Scientist: The target is the bacterial sulfur carrier protein ThiS: MVVQAMKVTINGKEQEVSGIKSVRDLLDHLGLDCSKVAVEVNSCVIKRDEYDQTAISHGDVVEIVRFVGGG

The starting nanobody, numbered sequentially along its chain, is: QVQLQESGGGLVQAGGSLRLSCAASGQTDSIIFMGWFRQAPGKEREFVALILLIDDGTYYADSVQGRFTISRDNAETTVYLQMNSLKPEDTAVYYCAAARRVGSDILSMFQYWGQGTQVTVSS

Predicted starting complex, target first:
Amino acid sequence: MVVQAMKVTINGKEQEVSGIKSVRDLLDHLGLDCSKVAVEVNSCVIKRDEYDQTAISHGDVVEIVRFVGGG
Amino acid sequence: QVQLQESGGGLVQAGGSLRLSCAASGQTDSIIFMGWFRQAPGKEREFVALILLIDDGTYYADSVQGRFTISRDNAETTVYLQMNSLKPEDTAVYYCAAARRVGSDILSMFQYWGQGTQVTVSS
């Protein structure tokens, strides 16, 4: 299997990632707790129970906010 | 254009409870978040609680987890903050806020703000 690097814009920064298929995969890659974030993909807010089945594709624009009192 | 109106603030003894309300009016169809921030004198405005309107998912600051509950009216764009076991350090102006999209910074994400309601916890 050949895995190509894909480019995803995350919070305004273009990044190359590999091995990421879903929003859940992206959050795990970033070390983020799904219960403490909200995510938009291409200007669409994603329900938390849909993170596993929401694809991340080349060229996607992702916005992630963390809801924590201490960073 | 969205207008937010808070109510329910006041003076309460430590250990007591208050319930804040925030009614949104205007072009509310595209709001995805509503919630509460607070600002004590000499401190920066801080996140308190939020509700994501598409799935009713809730988010709390660590300092209020287990004591405060955010909820909403299913039929109206109105959110509530039930504040229990209040402490003097909860004293602040509480602001209702609304956002149309997710942003990378929690404060800049919110475009609409109420005028604030004072909560004072004595003792």

Colleague: Every structure, and every rise, fall or tie in binding, is computed rather than measured.

Scientist: If we make Y59D/G103R/S104L/I106F, do we lose predicted affinity?

Colleague: Yes, it falls, so we keep the starting design. In the binder's CDR2, Tyr59 lies against target Lys36, Val37, Arg48 and Phe67 and hydrogen-bonds to the Val37 backbone. Aspartate retains only Phe67. That is a plausible cost, but the CDR3 changes could contribute too.

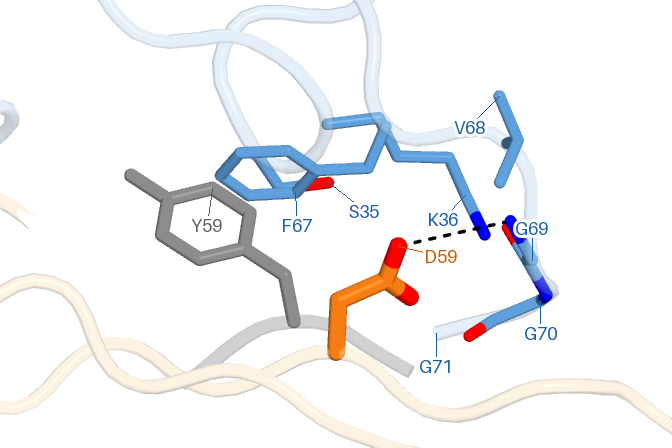
Y59D near target Lys36 and Phe67, with the old side chain gray, the new one orange and target residues blue. These views use one predicted model apiece and draw its polar contacts as dashes; some don't hold up in repeat predictions, and the text doesn't count them.

Scientist: Is Y59M alone predicted to bind more strongly than the running best, or more weakly?

Colleague: More weakly. Methionine still reaches target Val37 and Phe67, but loses Lys36, Arg48 and the hydrogen bond. A greasy chain apparently cannot replace tyrosine's ring and hydroxyl.

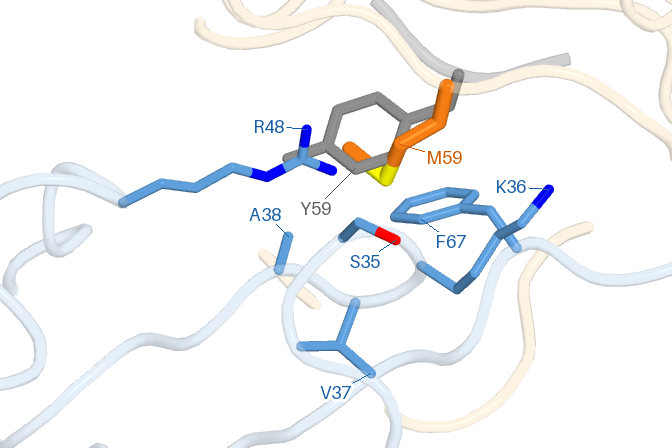
Y59M among target Lys36, Val37, Arg48 and Phe67.

Scientist: If S104G were the only difference, would modelled binding remain the same?

Colleague: Yes, roughly, and the running best stands. Ser104 in CDR3 rests on target Asn11, while glycine only grazes Asn11, Glu63 and Ile64. The serine side chain seems to contribute little.

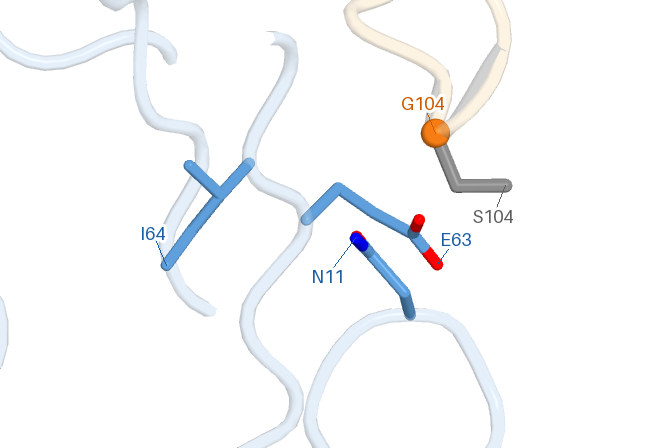
S104G beside target Asn11, Glu63 and Ile64.

Scientist: Does T58A/R101K cost us predicted affinity?

Colleague: Yes, it drops. Binder position 58 only brushes target Arg48, and position 101 only brushes target Glu40, both before and after. The contacts don't explain this loss.

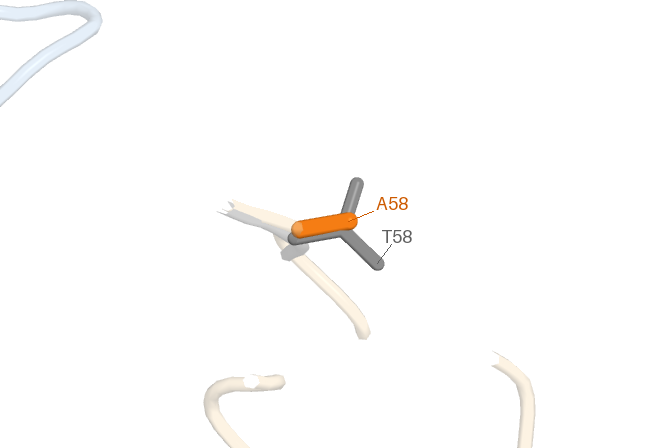
T58A, with no target residue near enough to be drawn.

Scientist: Which better describes L50V in the predictions, a stronger binder or a weaker one?

Colleague: A much stronger one, and it becomes the running best. Leucine and valine at this CDR2 position both sit against target Phe67. The shorter side chain may let the ring settle more comfortably, though the unchanged contact doesn't establish that.

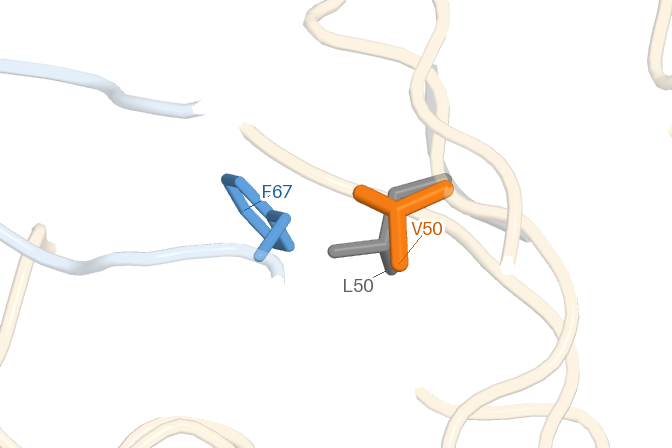
L50V against target Phe67.

Scientist: With L52A added to that design, would computed binding stay the same?

Colleague: No, it would decrease. Leu52 in CDR2 covers target Val45, whereas alanine makes no lasting contact. Binder Met109 also loses target Phe67. Trimming here probably leaves a hydrophobic patch uncovered.

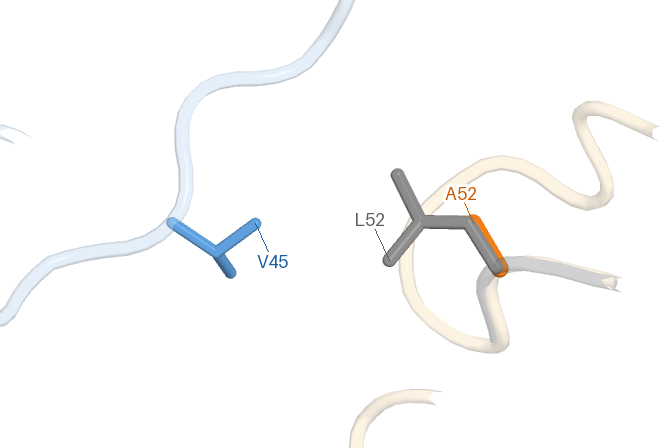
L52A near target Val45.

Scientist: If we make I54M/D55G/T58F/R101D, does predicted affinity suffer?

Colleague: Yes, badly, and no reliable bound structure emerges. In the running best, Ile54 touches target Val45 and Lys47, while Asp55 meets Lys47 and hydrogen-bonds to the Arg48 backbone. Glycine cannot offer that side chain, and Asp101 might repel target Glu40, but no single change can be blamed.

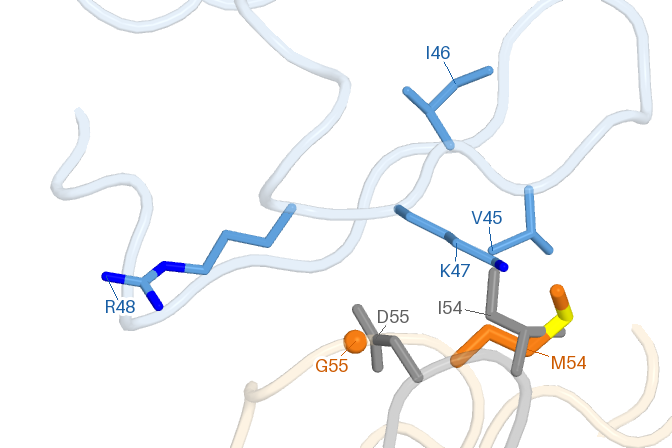
I54M/D55G beside target Val45, Lys47 and Arg48.

Scientist: Is F33W expected to be stronger or weaker than the running best?

Colleague: Weaker. Like phenylalanine, tryptophan in CDR1 contacts target Ala38 and Phe67. However, binder Asp55 and Tyr59 lose their hydrogen bonds to the target backbone, and Tyr59 leaves target Lys36. Binder Thr58 gains a backbone hydrogen bond to target Arg48, but the bigger ring seems to unsettle CDR2 overall.

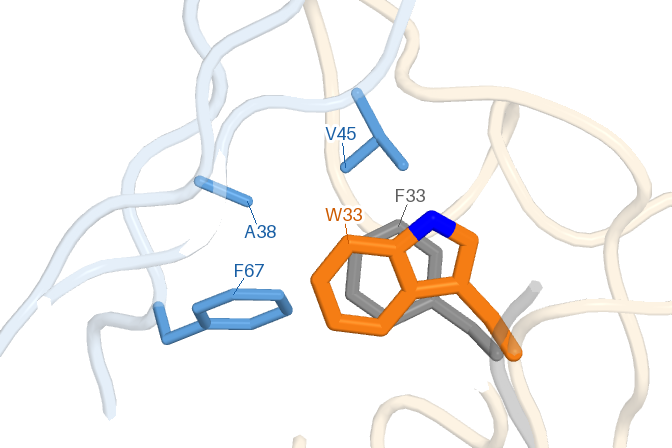
F33W among target Ala38, Val45 and Phe67.

Scientist: If Y59L were the only difference, would predicted binding hold steady?

Colleague: No, it would fall sharply. Leucine keeps tyrosine's neighbors but cannot make its hydrogen bond to target Val37. Binder Asp55 also loses its bond to target Arg48, and binder Phe33 leaves target Phe67, despite new contacts elsewhere. Touching the same residues appears insufficient, though why leucine fares worse than methionine is unclear.

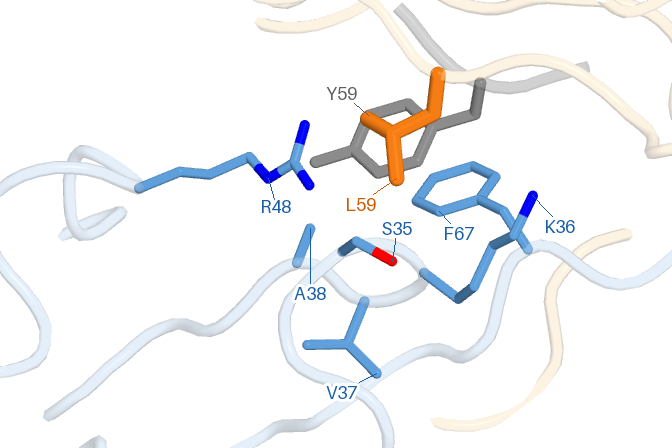
Y59L among target Lys36, Val37, Arg48 and Phe67.

Scientist: Do we lose modelled affinity with V102K?

Colleague: Yes, a great deal. Val102 in CDR3 nestles among target Ala38, Glu40, Glu63, Ile64 and Val65, with a backbone hydrogen bond to Glu40. Lysine is left merely skimming Glu40. Despite the nearby acids, this spot seems to need a compact, nonpolar side chain.

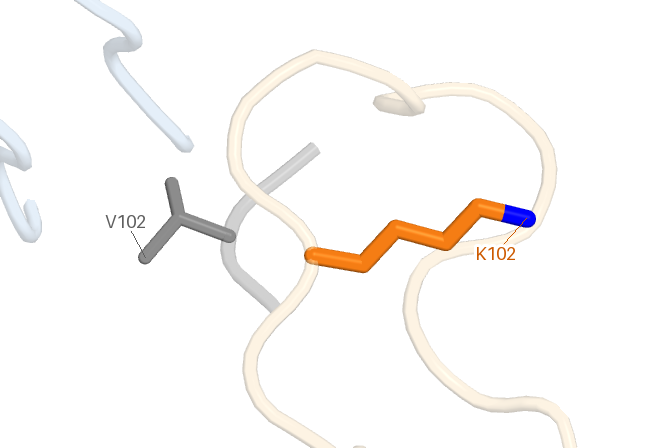
V102K, with the old binder laid onto the new pose and no target residue near enough to be drawn.

Scientist: Does I54N/S104Q come out as a stronger predicted binder or a weaker one?

Colleague: A weaker one, even with new hydrogen bonds. Asn54 bonds to the backbone of target Val45, and Gln104 to target Glu63 and the Asn11 backbone. But isoleucine's nonpolar contact with Val45 is gone. Polar groups must shed water to pair up, so the new bonds may not repay that loss.

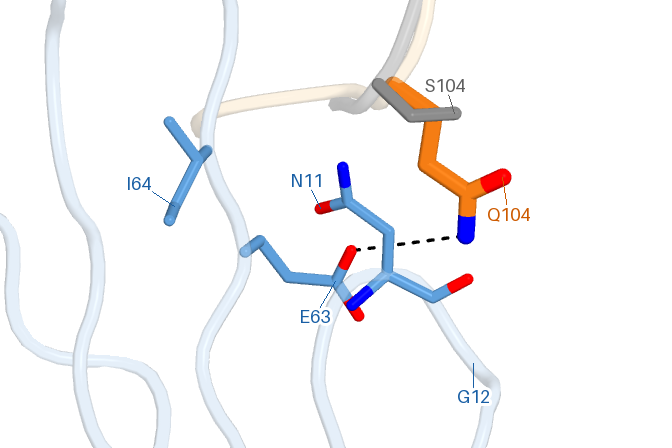
S104Q beside target Asn11, Glu63 and Ile64.

Scientist: Would L52H/Y59F/V102L/M109W leave computed binding unchanged?

Colleague: No, it would drop steeply, with no dependable placement on the target. These changes put a polar ring by target Val45, remove the hydroxyl by Val37, and add bulk around Val65 and Phe67. Any of them could be responsible.

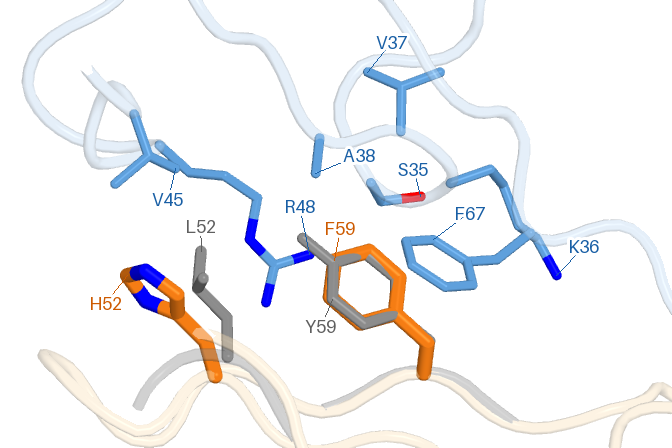
Y59F/L52H laid onto the earlier design's pose, near target Val37, Val45 and Phe67.

Scientist: If we make I32K/V50L/I54V/I106L, do we give up predicted affinity?

Colleague: Yes, a lot. Binder Lys32 still touches target Val45 and Leu106 adds target Val65, but Val54 no longer reaches Val45. Binder Phe33 and Met109 both lose target Phe67. Undoing the favorable L50V probably accounts for part of the fall.

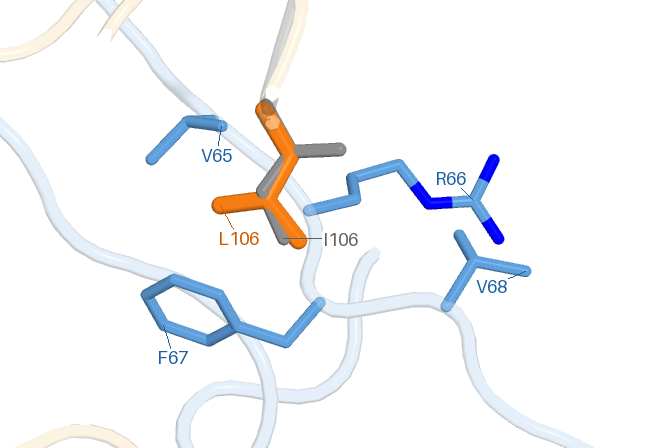
I106L near target Val65 and Phe67.

Scientist: Which is R100Y predicted to be, stronger or weaker?

Colleague: Neither; it is about equivalent, and we don't adopt it. Arginine and tyrosine at this CDR3 position both barely reach target Glu40, so the charge seems to matter little here.

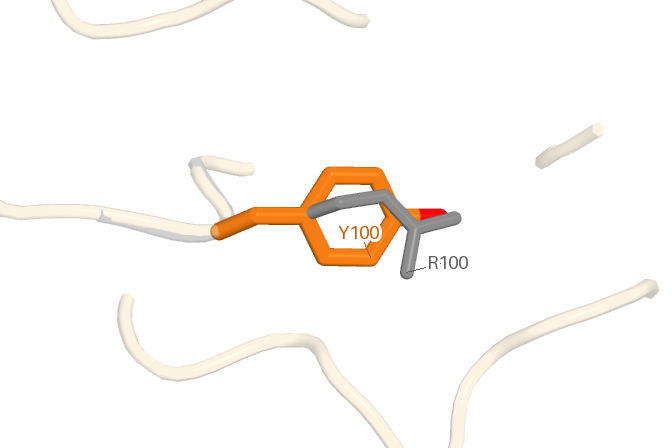
R100Y, with no target residue near enough to be drawn.

Scientist: If I32R/G57V were the only difference, would modelled binding remain the same?

Colleague: No, it would increase, and both changes join the running best. Arg32 in CDR1 keeps isoleucine's contact with target Val45, which binder Phe33 now shares. Val57 in CDR2 leans on target Arg48, which glycine hardly reached, although binder Tyr59 loses Arg48 and binder Met109 loses target Phe67. The added surface may help, but neither change is tested alone.

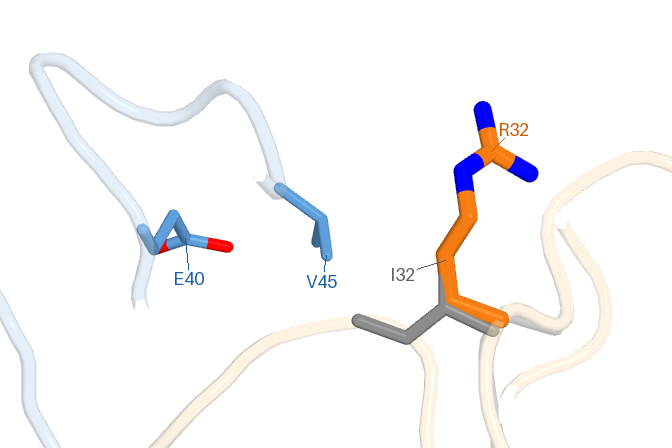
I32R near target Glu40 and Val45.

Scientist: Does S104A/I106L lower predicted affinity?

Colleague: No, it stays about level, so the running best remains. Ala104 rests on target Asn11 as serine does. Leu106 keeps target Phe67 and trades Arg66 for Val65, apparently an even exchange.

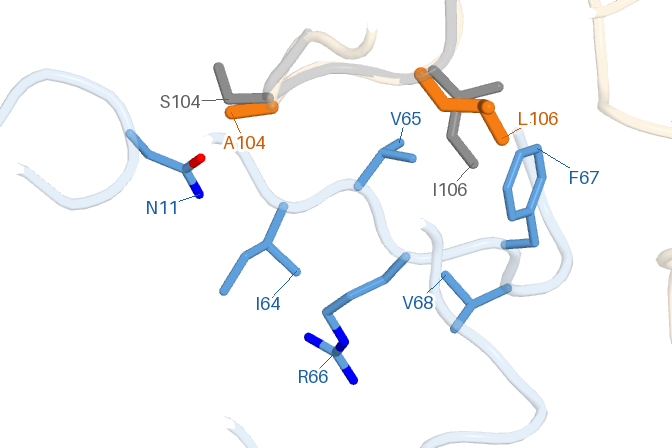
I106L/S104A near target Asn11, Val65, Arg66 and Phe67.

Scientist: Do the predictions make I54L/G103R/S104A/D105S a stronger binder or a weaker one?

Colleague: A stronger one, and it is the new running best. Binder Gly103 only grazed target Ile64 and Val65, while Arg103 forms a salt bridge with target Glu40. Leu54 preserves the contacts with target Val45 and Lys47, Ala104 stays on target Asn11, and Ser105 has no persistent contact. The bridge is a plausible cause but isn't isolated, and G103R also appears in the weaker first candidate, without that bridge.

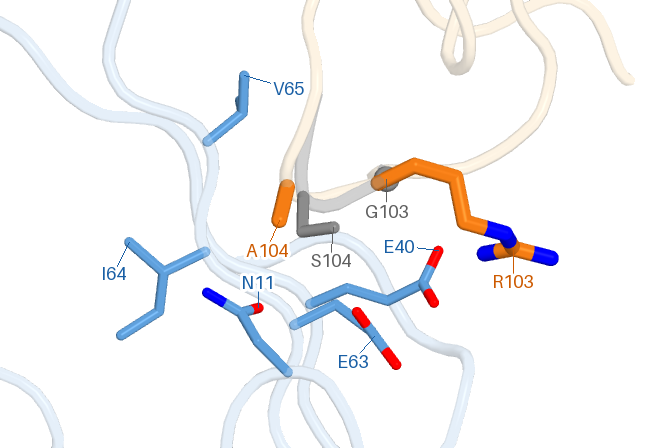
S104A/G103R near target Asn11, Glu40 and Glu63.

Scientist: With V50T/D55Y/Y59K/I106V, would expected binding stay where it is?

Colleague: No, it would fall greatly, and no credible complex is predicted. Binder Val50 and Ile106 both flank target Phe67, and these changes make one polar and shorten the other. They also replace Asp55 and Tyr59, which hydrogen-bond to the target backbone. Their separate effects can't be resolved.

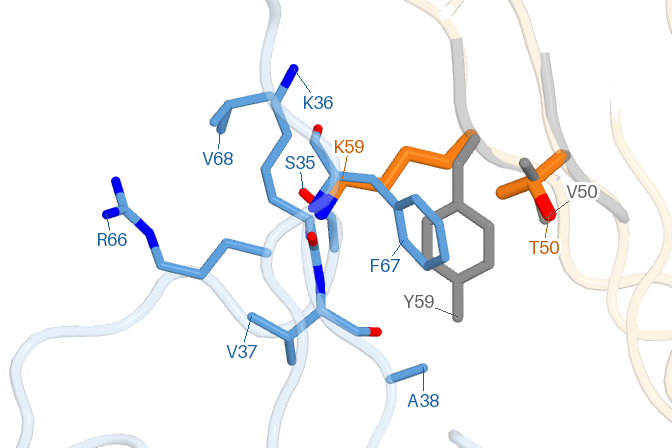
Y59K/V50T laid onto the earlier design's pose, near target Lys36, Val37 and Phe67.

Scientist: Which design is best overall?

Colleague: The one carrying I32R/L50V/I54L/G57V/G103R/S104A/D105S. It is predicted to bind far better than the start, with a confidently modelled interface: QVQLQESGGGLVQAGGSLRLSCAASGQTDSIRFMGWFRQAPGKEREFVAVILLLDDVTYYADSVQGRFTISRDNAETTVYLQMNSLKPEDTAVYYCAAARRVRASILSMFQYWGQGTQVTVSS

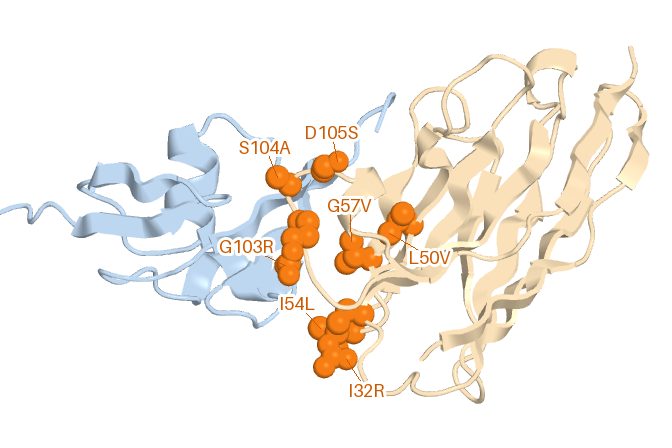
The final complex, with the target pale blue, the binder pale orange and side chains that differ from the start as orange spheres.

Scientist: What does this target want from a binder?

Colleague: The predictions favor closely fitted hydrophobic side chains around target Phe67, supplied by binder Phe33, Phe47, Val50, Ile106 and Met109. Size matters, since valine beats leucine at 50 and phenylalanine beats tryptophan at 33. They also favor leucine at 52 and leucine or isoleucine at 54 over target Val45, and compact Val102 against target Ala38, Ile64 and Val65.

Binder Tyr59 supplies both a ring and a hydrogen bond to target Val37, and every candidate replacing it does worse. Around this core, the best model pairs binder Asp55 with the target Arg48 backbone, Asp62 with target Lys36, and Arg101 and Arg103 with target Glu40. Binder positions 100 and 104 look more forgiving.

The predictions argue against lysine at 102, trimming Leu52 to alanine, and assuming that extra hydrogen bonds will make up for lost hydrophobic contact.